# Reshaping a minibinder's interface with an actinomycete protein

The target is an unannotated protein from Actinomycetes, or possibly one domain of it. Its binding site combines helices, strands and loops into a largely hydrophobic surface that also carries several charged side chains.

Target sequence: MLDATGVDGVDAHESDAAYLRKGSPPPFDTSTTSGRIFARLPENGFSPVSVATVLTDGDLIPVAGGIRVVHTPGHTPGHVSLLHEPSGVLITGDSIFNIASRRTWPLAAFCTSYAQSKATAHLLADLEFGVAAFTHGPEIRDHARERIRDFLRKKSLSE

Starting minibinder, 88 residues: VSYFARMLRRFFRALLRLAALPPDPGDDGPDPSDLVERLIEALIKLNPDMDREDARVWLAYLASQLGDSSADDSDDARAFREILRALA

Modelled complex:
């Protein structure tokens, strides 16, 4: 879910808009053990969310000198990462967690496609940034691109 | 309570149920009296890309997120406090 900053409704990629408006999450990933377990549990959803702006890949959000939308699906079908090009800050969103000084994948139970989430996270390695910020965990201000690329390479070798 | 917090709580309950199961046949398995080790094994079973340090970090994160906001469920609160103590 893309964060909204101070407006009625949120900005969201077109592939998430219907889920947000309905208050219903996308389906669990039944190719994973945790997704198969969670797909059998009752689901109550969340309070419907208004979508103020529908985003697509490559859009430029006209705030703070421009924020580039990078479609990185898998956590949700419309998951995006955001690149603030003027400052070189990449906001990974839920593609990569940085908790206890360690980059980790999101939990498979919380992804609609865990394999897709991991695969599209590799798009981030090709972006130009000096700072990585995360929805979960503190930012990385030193050698951020290298540390993200190291994580991605290490996880590719172990899979 | 936020949607994310509800999903974390549901995930933690699933971990507790999986940790209560006996080890698979032929597995050495963690000490049955070591709740933290049983939860780490359960977490790896649910997320096979995790190594043990990934799992330890995630368990600490789950406990910190749920321990602060789960005052209304004494079983969950007790489990969260036990995990935080073990990881301190």
């Amino acid at each position: 879910m893309l964060d909204a900053t101070g407006v009625d409704g949120v900005d969201a990629h077109e592939s998430d808009a219907a889920y947000l408006r309905k208050g219903s999450p996308p389906p669990f990933d039944t190719s994973t053990t945790s997704g198969r377990i969670f797909a059998r549990l009752p689901e109550n959803g969340f309070s419907p969310v208004s979508v103020a702006t529908v985003l697509t890949d490559g859009d430029l959000i006209p705030v703070a000198g421009g924020i580039r939308v990078v479609h990185t699906p898998g956590h949700t079908p419309g998951h995006v990462s955001l690149l603030h090009e003027p400052s070189g800050v990449l906001i990974t969103g839920d593609s990569i967690f940085n908790i206890a000084s360690r980059r980790t994948w999101p939990l498979a139970a919380f992804c609609t496609s865990y394999a897709q989430s991991k695969a599209t996270a590799h798009l981030l390695a090709d972006l130009e940034f000096g700072v990585a910020a995360f929805t979960h965990g503190p930012e990385i201000r030193d050698h951020a691109r290298e540390r993200i690329r190291d994580f991605l390479r290490k996880k590719s070798l172990s899979e | 309570v936020s949607y994310f917090a509800r999903m974390l709580r549901r995930f933690f309950r699933a971990l507790l149920r999986l940790a209560a199961l006996p080890p698979d046949p032929g597995d050495d398995g963690p000490d049955p009296s070591d709740l933290v080790e049983r939860l780490i094994e359960a977490l790896i079973k649910l997320n096979p890309d995790m190594d043990r340090e990934d799992a330890r970090v995630w368990l600490a994160y789950l406990a910190s997120q749920l321990g602060d906001s789960s005052a209304d469920d004494s079983d969950d609160a007790r489990a969260f406090r036990e995990i935080l103590r073990a990881l301190a």

All structures and effects described here come from computer prediction, not from measurement.

Binder helix 1 lies against target F38 and F110, and helix 2 reaches target S34. The loop that follows and helix 3 cover target I99 and L107 and the basic target residues R102, K118 and K155. Below, residues belong to the binder unless marked as the target's. Each step modifies the parent sequence, the best design so far, and is judged against it.

## Where the three helices meet the target

Step 1 is V57A, at a helix 3 valine that touches target I99, A100 and R102. The variant is predicted to bind better and becomes the parent sequence. Alanine still reaches target I99 and R102, so a smaller side chain may simply let the helix settle more comfortably.

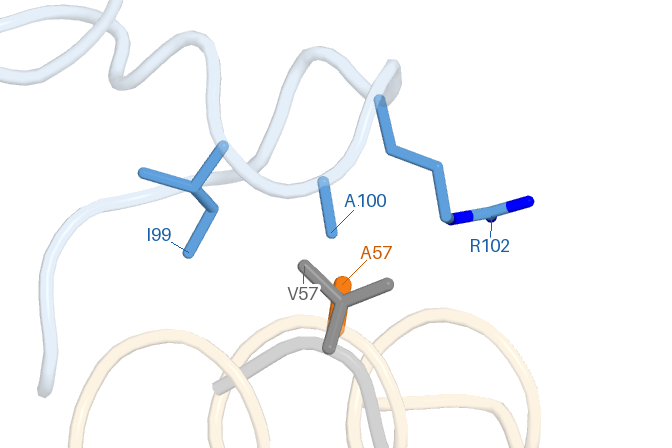
V57A beside target I99, A100 and R102, with the old side chain gray, the new one orange and target residues blue. Only one of the repeated predictions is pictured each time, with dashes for its possible hydrogen bonds; the text goes by what most predictions agree on, which may be fewer bonds.

Step 2 is M7K/L46I/E53F. M7 lies among target F28, F38 and F110, L46 meets target S34, and E53 rests on target R102. Predicted binding is essentially unchanged, so the parent sequence stays. K7 keeps only target F110, I46 adds target T33 and backbone hydrogen bonds to target S34, and F53 remains on target R102. Gains and losses may cancel.

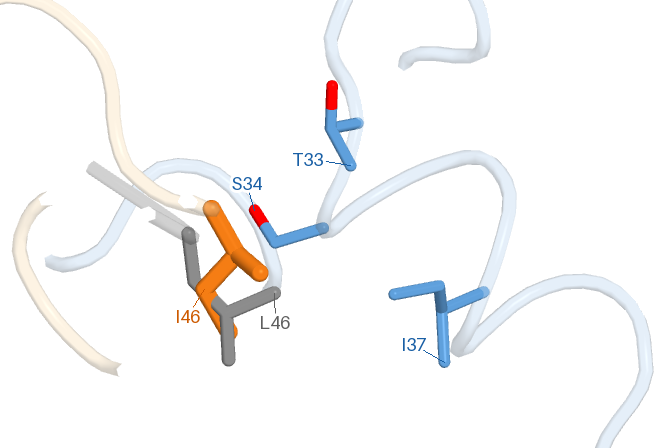
L46I with target T33, S34 and I37.

In step 3, Y3I/F11V/L46F changes L46 and two helix 1 rings. Y3 touches target P25, G45 and F46 and hydrogen-bonds to target E43, while F11 contacts target F38, L107, A109 and F110. The set is predicted to impair binding. I3 has no stable partner and V11 reaches only target F38, losses that probably outweigh the contact gained between binder F46 and target T33.

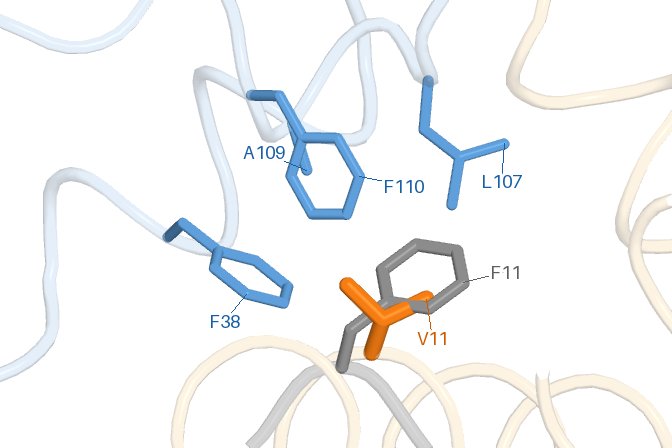
F11V with target F38, L107, A109 and F110.

Step 4, Y3F/D54S/Y61H, alters Y3 and two helix 3 residues. D54 forms salt bridges with target R102 and K155, and Y61 lies on target I99 and hydrogen-bonds to target H136. This design is predicted to bind far worse. H61 preserves the tyrosine's contacts, but F3 cannot hydrogen-bond to target E43, and S54 offers only a hydrogen bond to target R102. The lost polar interactions are plausible causes.

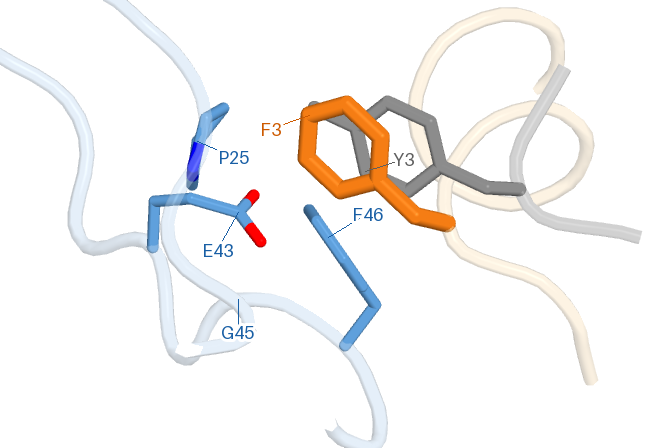
Y3F with target P25, E43, G45 and F46.

## Around target F38 and F110

Step 5 is F11Y/A14L/Y61F. F11 and Y61 sit as described above, and A14 in helix 1 only grazes target F38. The substitutions are predicted to improve binding, and all are carried forward. Y11 keeps the same partners, L14 spans target I37 and F38, and F61 stays on target I99 and H136 without the hydrogen bond. Leucine's added hydrophobic surface may help, though its effect is not isolated.

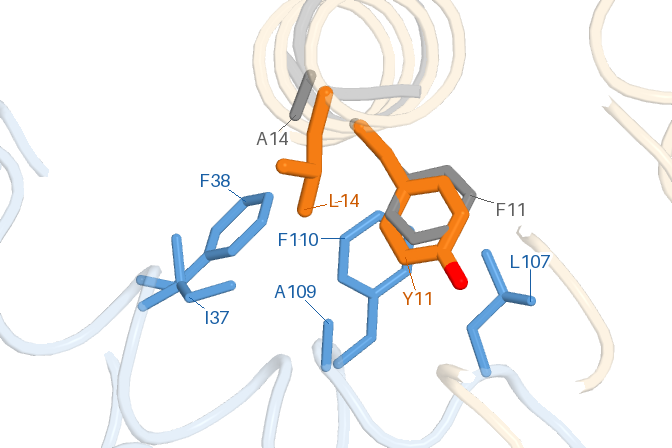
F11Y and A14L with target I37, F38, L107, A109 and F110.

Step 6, Y3F/Y11F/L46F, removes the hydroxyls from Y3, bonded to target E43, and Y11, beside target F38. It also enlarges L46, now on target T33 and S34. Binding is predicted to be much worse. Both rings keep their neighbors and binder F46 adds target I37, but the bond to target E43 disappears. These modest contact changes do not readily explain so large a drop.

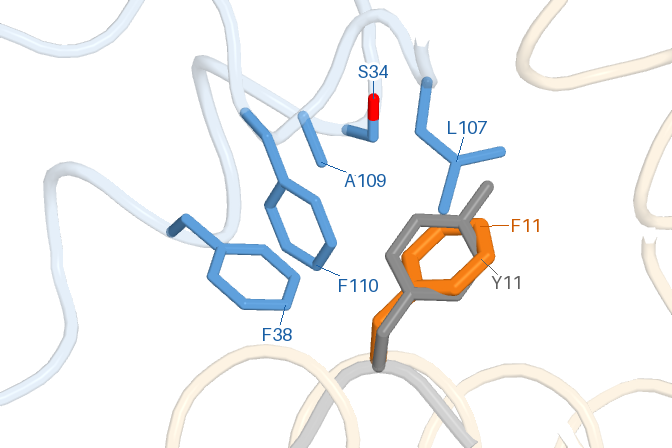
Y11F with target F38, L107, A109 and F110.

Step 7 tries M7L/L8R/L46I/F61Y. M7 and L8 share target F110, L46 touches target T33 and S34, and F61 meets target I99 and H136. The variant is predicted to bind worse. L7 and R8 retain their partners and Y61 regains its hydrogen bond, but I46 leaves target T33. F4 also loses target F110 and H136, and Y3 its bond to target E43, suggesting that helix 1 shifts.

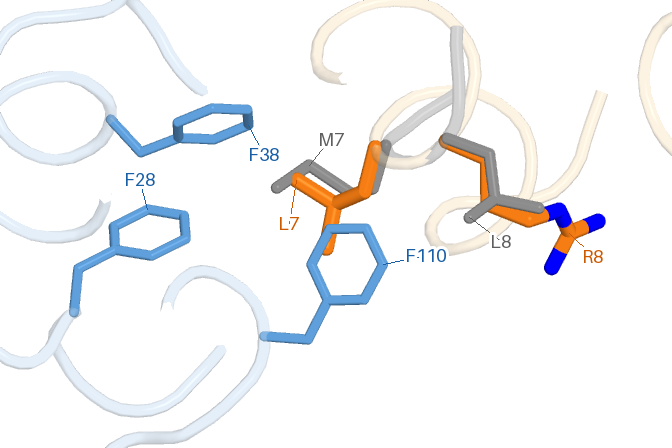
M7L and L8R with target F28, F38 and F110.

## The acidic loop and the hydrophobic center

Step 8 is D49E/E53D/A57D/F61P. Loop residue D49 pairs with target K118, E53 and A57 touch target R102, and F61 covers target I99 and H136. Together they are predicted to impair binding severely. E49 keeps its salt bridge and D57 gains one with target R102, but D53 scarcely reaches that arginine, P61 loses target H136, and W58 loses target W105 and P106. Proline, which lacks a backbone amide hydrogen, may distort helix 3.

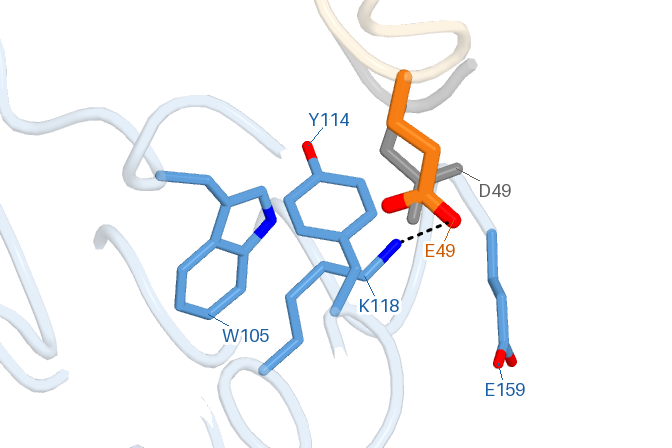
D49E with target W105, Y114, K118 and E159.

In step 9, M7L/D51P/A57L replaces M7 among the target's phenylalanines, along with D51 and A57, which respectively salt-bridge to and touch target R102. Predicted binding worsens. L7 keeps its partners and L57 adds target A100, but P51 merely brushes target K155. The missing salt bridge may be responsible, as may renewed bulk at position 57.

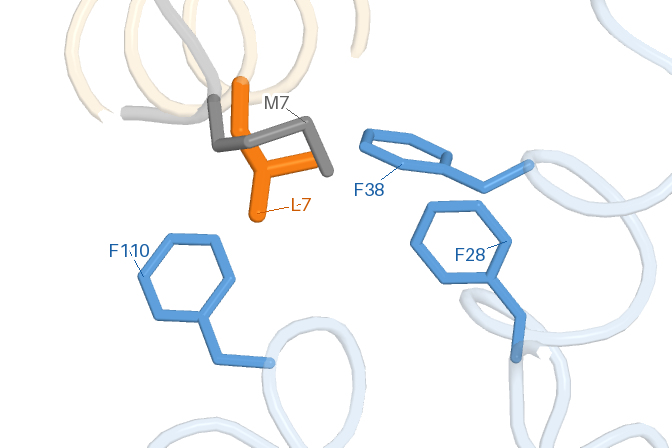
M7L with target F28, F38 and F110.

Step 10 is F4L/L14H/W58L/F61Q. F4 and F61 both touch target H136, and L14 covers target I37 and F38. W58 nestles against target F97, I99, P106 and L107, with hydrogen bonds to target T104 and the backbone of target W105. The design is predicted to bind far worse. It cannot be placed reliably on the target, so no new contacts can be described. Removing so much hydrophobic surface at once is the likely reason.

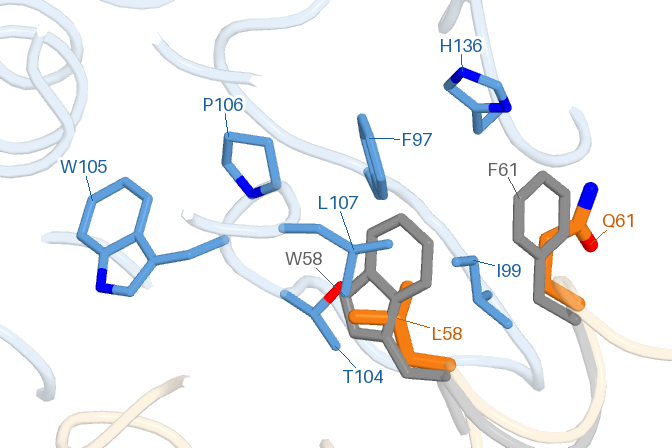
W58L and F61Q with target F97, I99, T104, W105, L107 and H136.

Step 11, F4Q/L8Y/L46R/F61Q, changes F4 and L8 on target F110, L46 on target T33 and S34, and F61 on target I99 and H136. A large loss of binding is predicted. Y8 holds its contact, but Q4 disengages, R46 keeps only target S34, and Q61 only target I99. Flexible polar side chains seem poor replacements for the rings around target H136.

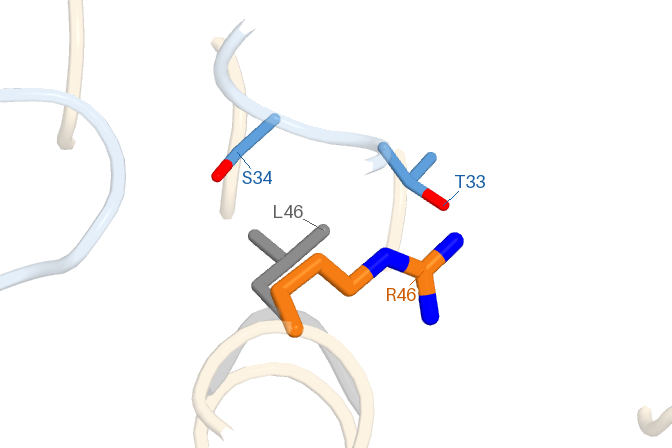
L46R with target T33 and S34.

## The rim of the interface

Step 12 is L18R/M50F/G67V. Loop residue M50 just brushes target L107, while L18 in helix 1 and G67 in helix 3 make no lasting contact. This variant is predicted to bind better and becomes the parent sequence. F50 lies against target W105 and L107, R18 skims target T33 and I37, and V67 stays clear. The new aromatic packing is a plausible benefit, even though Y3 loses its hydrogen bond and F4 leaves target F110.

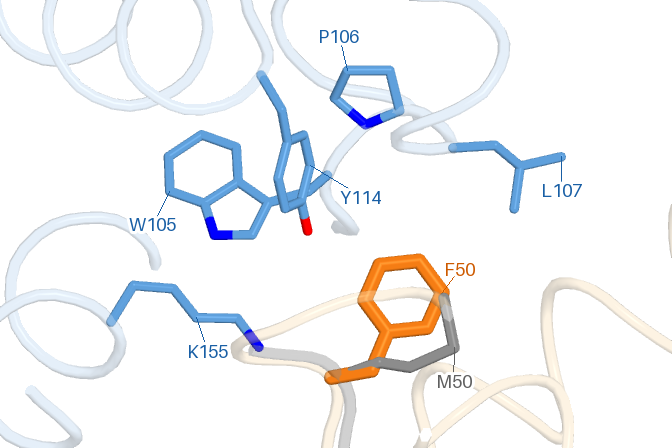
M50F with target W105, P106, L107, Y114 and K155.

Step 13 makes V1M/M7Q/A63L/S69A. Only M7 has stable partners, target F28, F38 and F110. Binding is predicted to improve, and all four substitutions are kept. Q7 touches only target F110 and the other three remain off the interface, while Y3 and F4 recover the interactions lost in step 12. Helix 1 may sit better, but the contacts do not reveal which substitution matters.

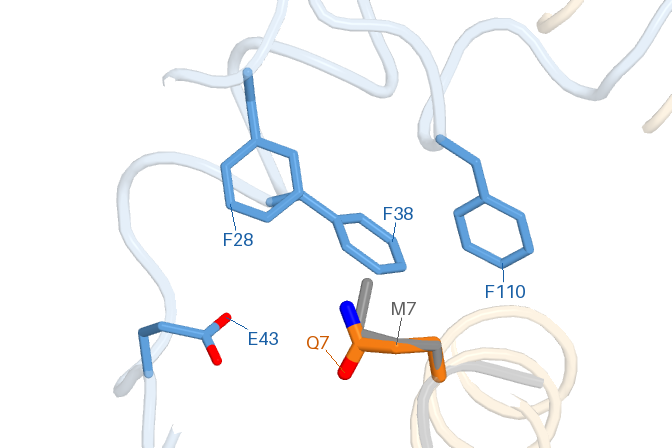
M7Q with target F28, F38, E43 and F110.

Step 14, R6N, replaces a helix 1 arginine that hydrogen-bonds to the backbone of target G45. Predicted binding stays about level, and the parent sequence is retained. N6 finds no stable partner, which suggests that the bond contributes little.

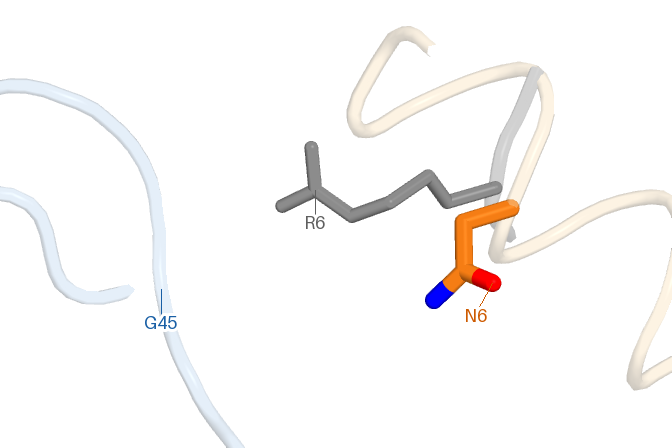
R6N with target G45.

Step 15 is R6W/L14K/R18I/N47D. R6 bonds to target G45, L14 and R18 lie by target I37, and loop residue N47 touches target L107 and bonds to the backbone of target A108. The combination is predicted to impair binding. W6 meets target E43 and N44, K14 keeps leucine's partners, and I18 disengages. D47 keeps its bond but loses target L107, and neighboring P48 leaves target Y114. Placing charges against hydrophobic surface may be the cost.

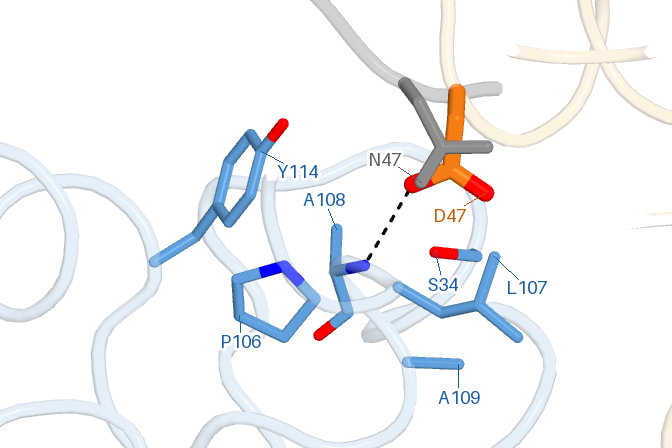
N47D with target L107, A108, A109 and Y114.

Step 16 is R18S alone, at an arginine in faint contact with target T33 and I37. The variant is predicted to bind about as well as the parent sequence, which keeps R18. Serine makes no stable contact, so the arginine's long, charged side chain appears dispensable.

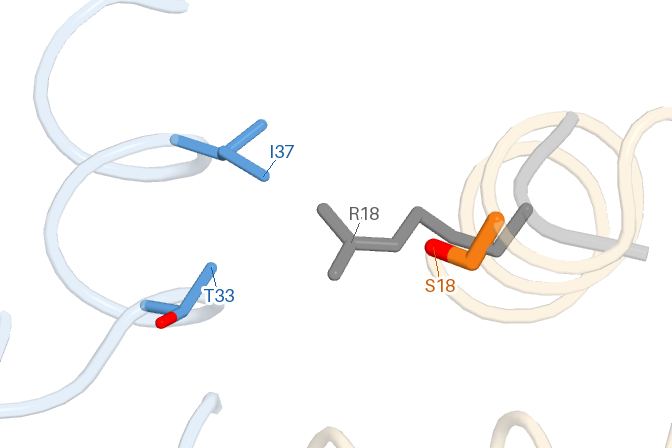
R18S with target T33 and I37.

## The target loops around P42 and W105

Step 17 tries Q7L/R10P/F50D/A88R. Q7 touches target F110, and R10 lies along target F38 and L41 while bonding to the backbone of target P42. F50 covers target W105 and L107, and terminal A88 has no partner. The design is predicted to bind worse. L7 adds target F28 and F38 and R88 stays free, but P10 keeps only target F38 and D50 makes only glancing contacts. A proline within helix 1 and the loss of the F50 ring are both likely liabilities.

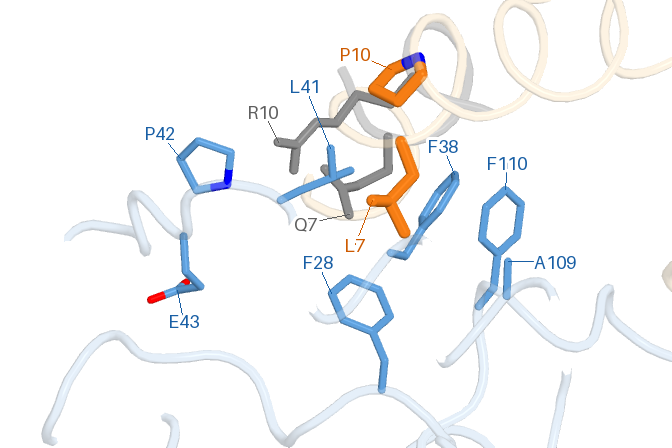
Q7L and R10P with target F28, F38, L41, P42 and F110.

Step 18 is R10W/L43F/W58Y. R10 bonds to target P42, L43 in helix 2 grazes target L107, and W58 bonds to target T104 and W105. Much worse binding is predicted. F43 settles on target L107, but W10 loses the backbone bond, and Y58 loses its hydrogen bonds and target P106. N47 also lets go of target L107 and A108. Tyrosine may be unable to match tryptophan's size and bonding geometry, although the other substitutions could contribute.

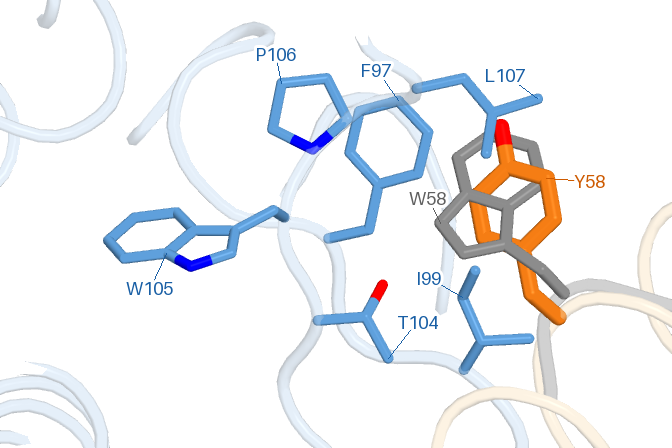
W58Y with target F97, I99, T104, W105, P106 and L107.

## The interface as a whole

The best design is the parent sequence from step 13, carrying V1M/M7Q/F11Y/A14L/L18R/M50F/V57A/Y61F/A63L/G67V/S69A. It is predicted to bind far better than the starting design, and its interface is modelled with confidence.

Final sequence: MSYFARQLRRYFRLLLRRAALPPDPGDDGPDPSDLVERLIEALIKLNPDFDREDARAWLAFLLSQLVDASADDSDDARAFREILRALA

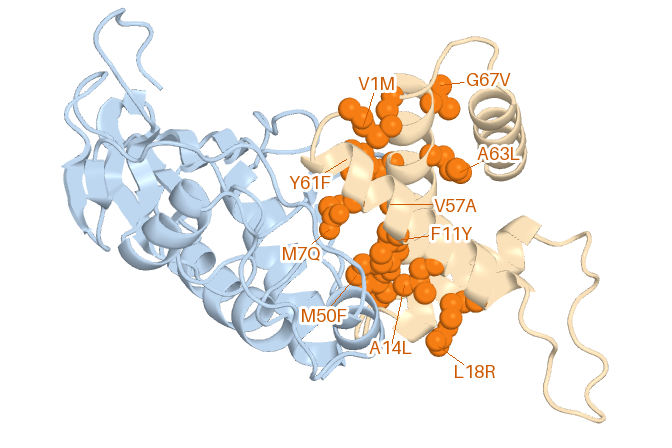
The final complex, with the target pale blue, the binder pale orange and side chains that differ from the start as orange spheres.

The predictions favor two hydrophobic groups on the binder, though most positions are tested only in combination. On helix 1, they favor tyrosine at 3 beside target E43, aromatic rings at 4 and 11 around target F110, and leucine at 14 on target I37 and F38. Across the loop and helix 3, they favor F50, W58 and F61 over the target surface formed by F97, I99, W105 and L107, with a small alanine at 57.

Polar contacts support this packing. R10 and N47 bond to the target backbone, and the acidic D49, D51 and D54 complement target K118, R102 and K155. Positions 6 and 18 tolerate smaller polar residues. Position 7 accepts glutamine, whereas every variant with leucine there is predicted to bind worse, despite its broader contacts.

The predictions argue against shrinking the aromatic anchors, replacing Y3 or W58, removing the acids that face target R102, putting charges at 14 or 50, and introducing proline into the contacting helices or loop.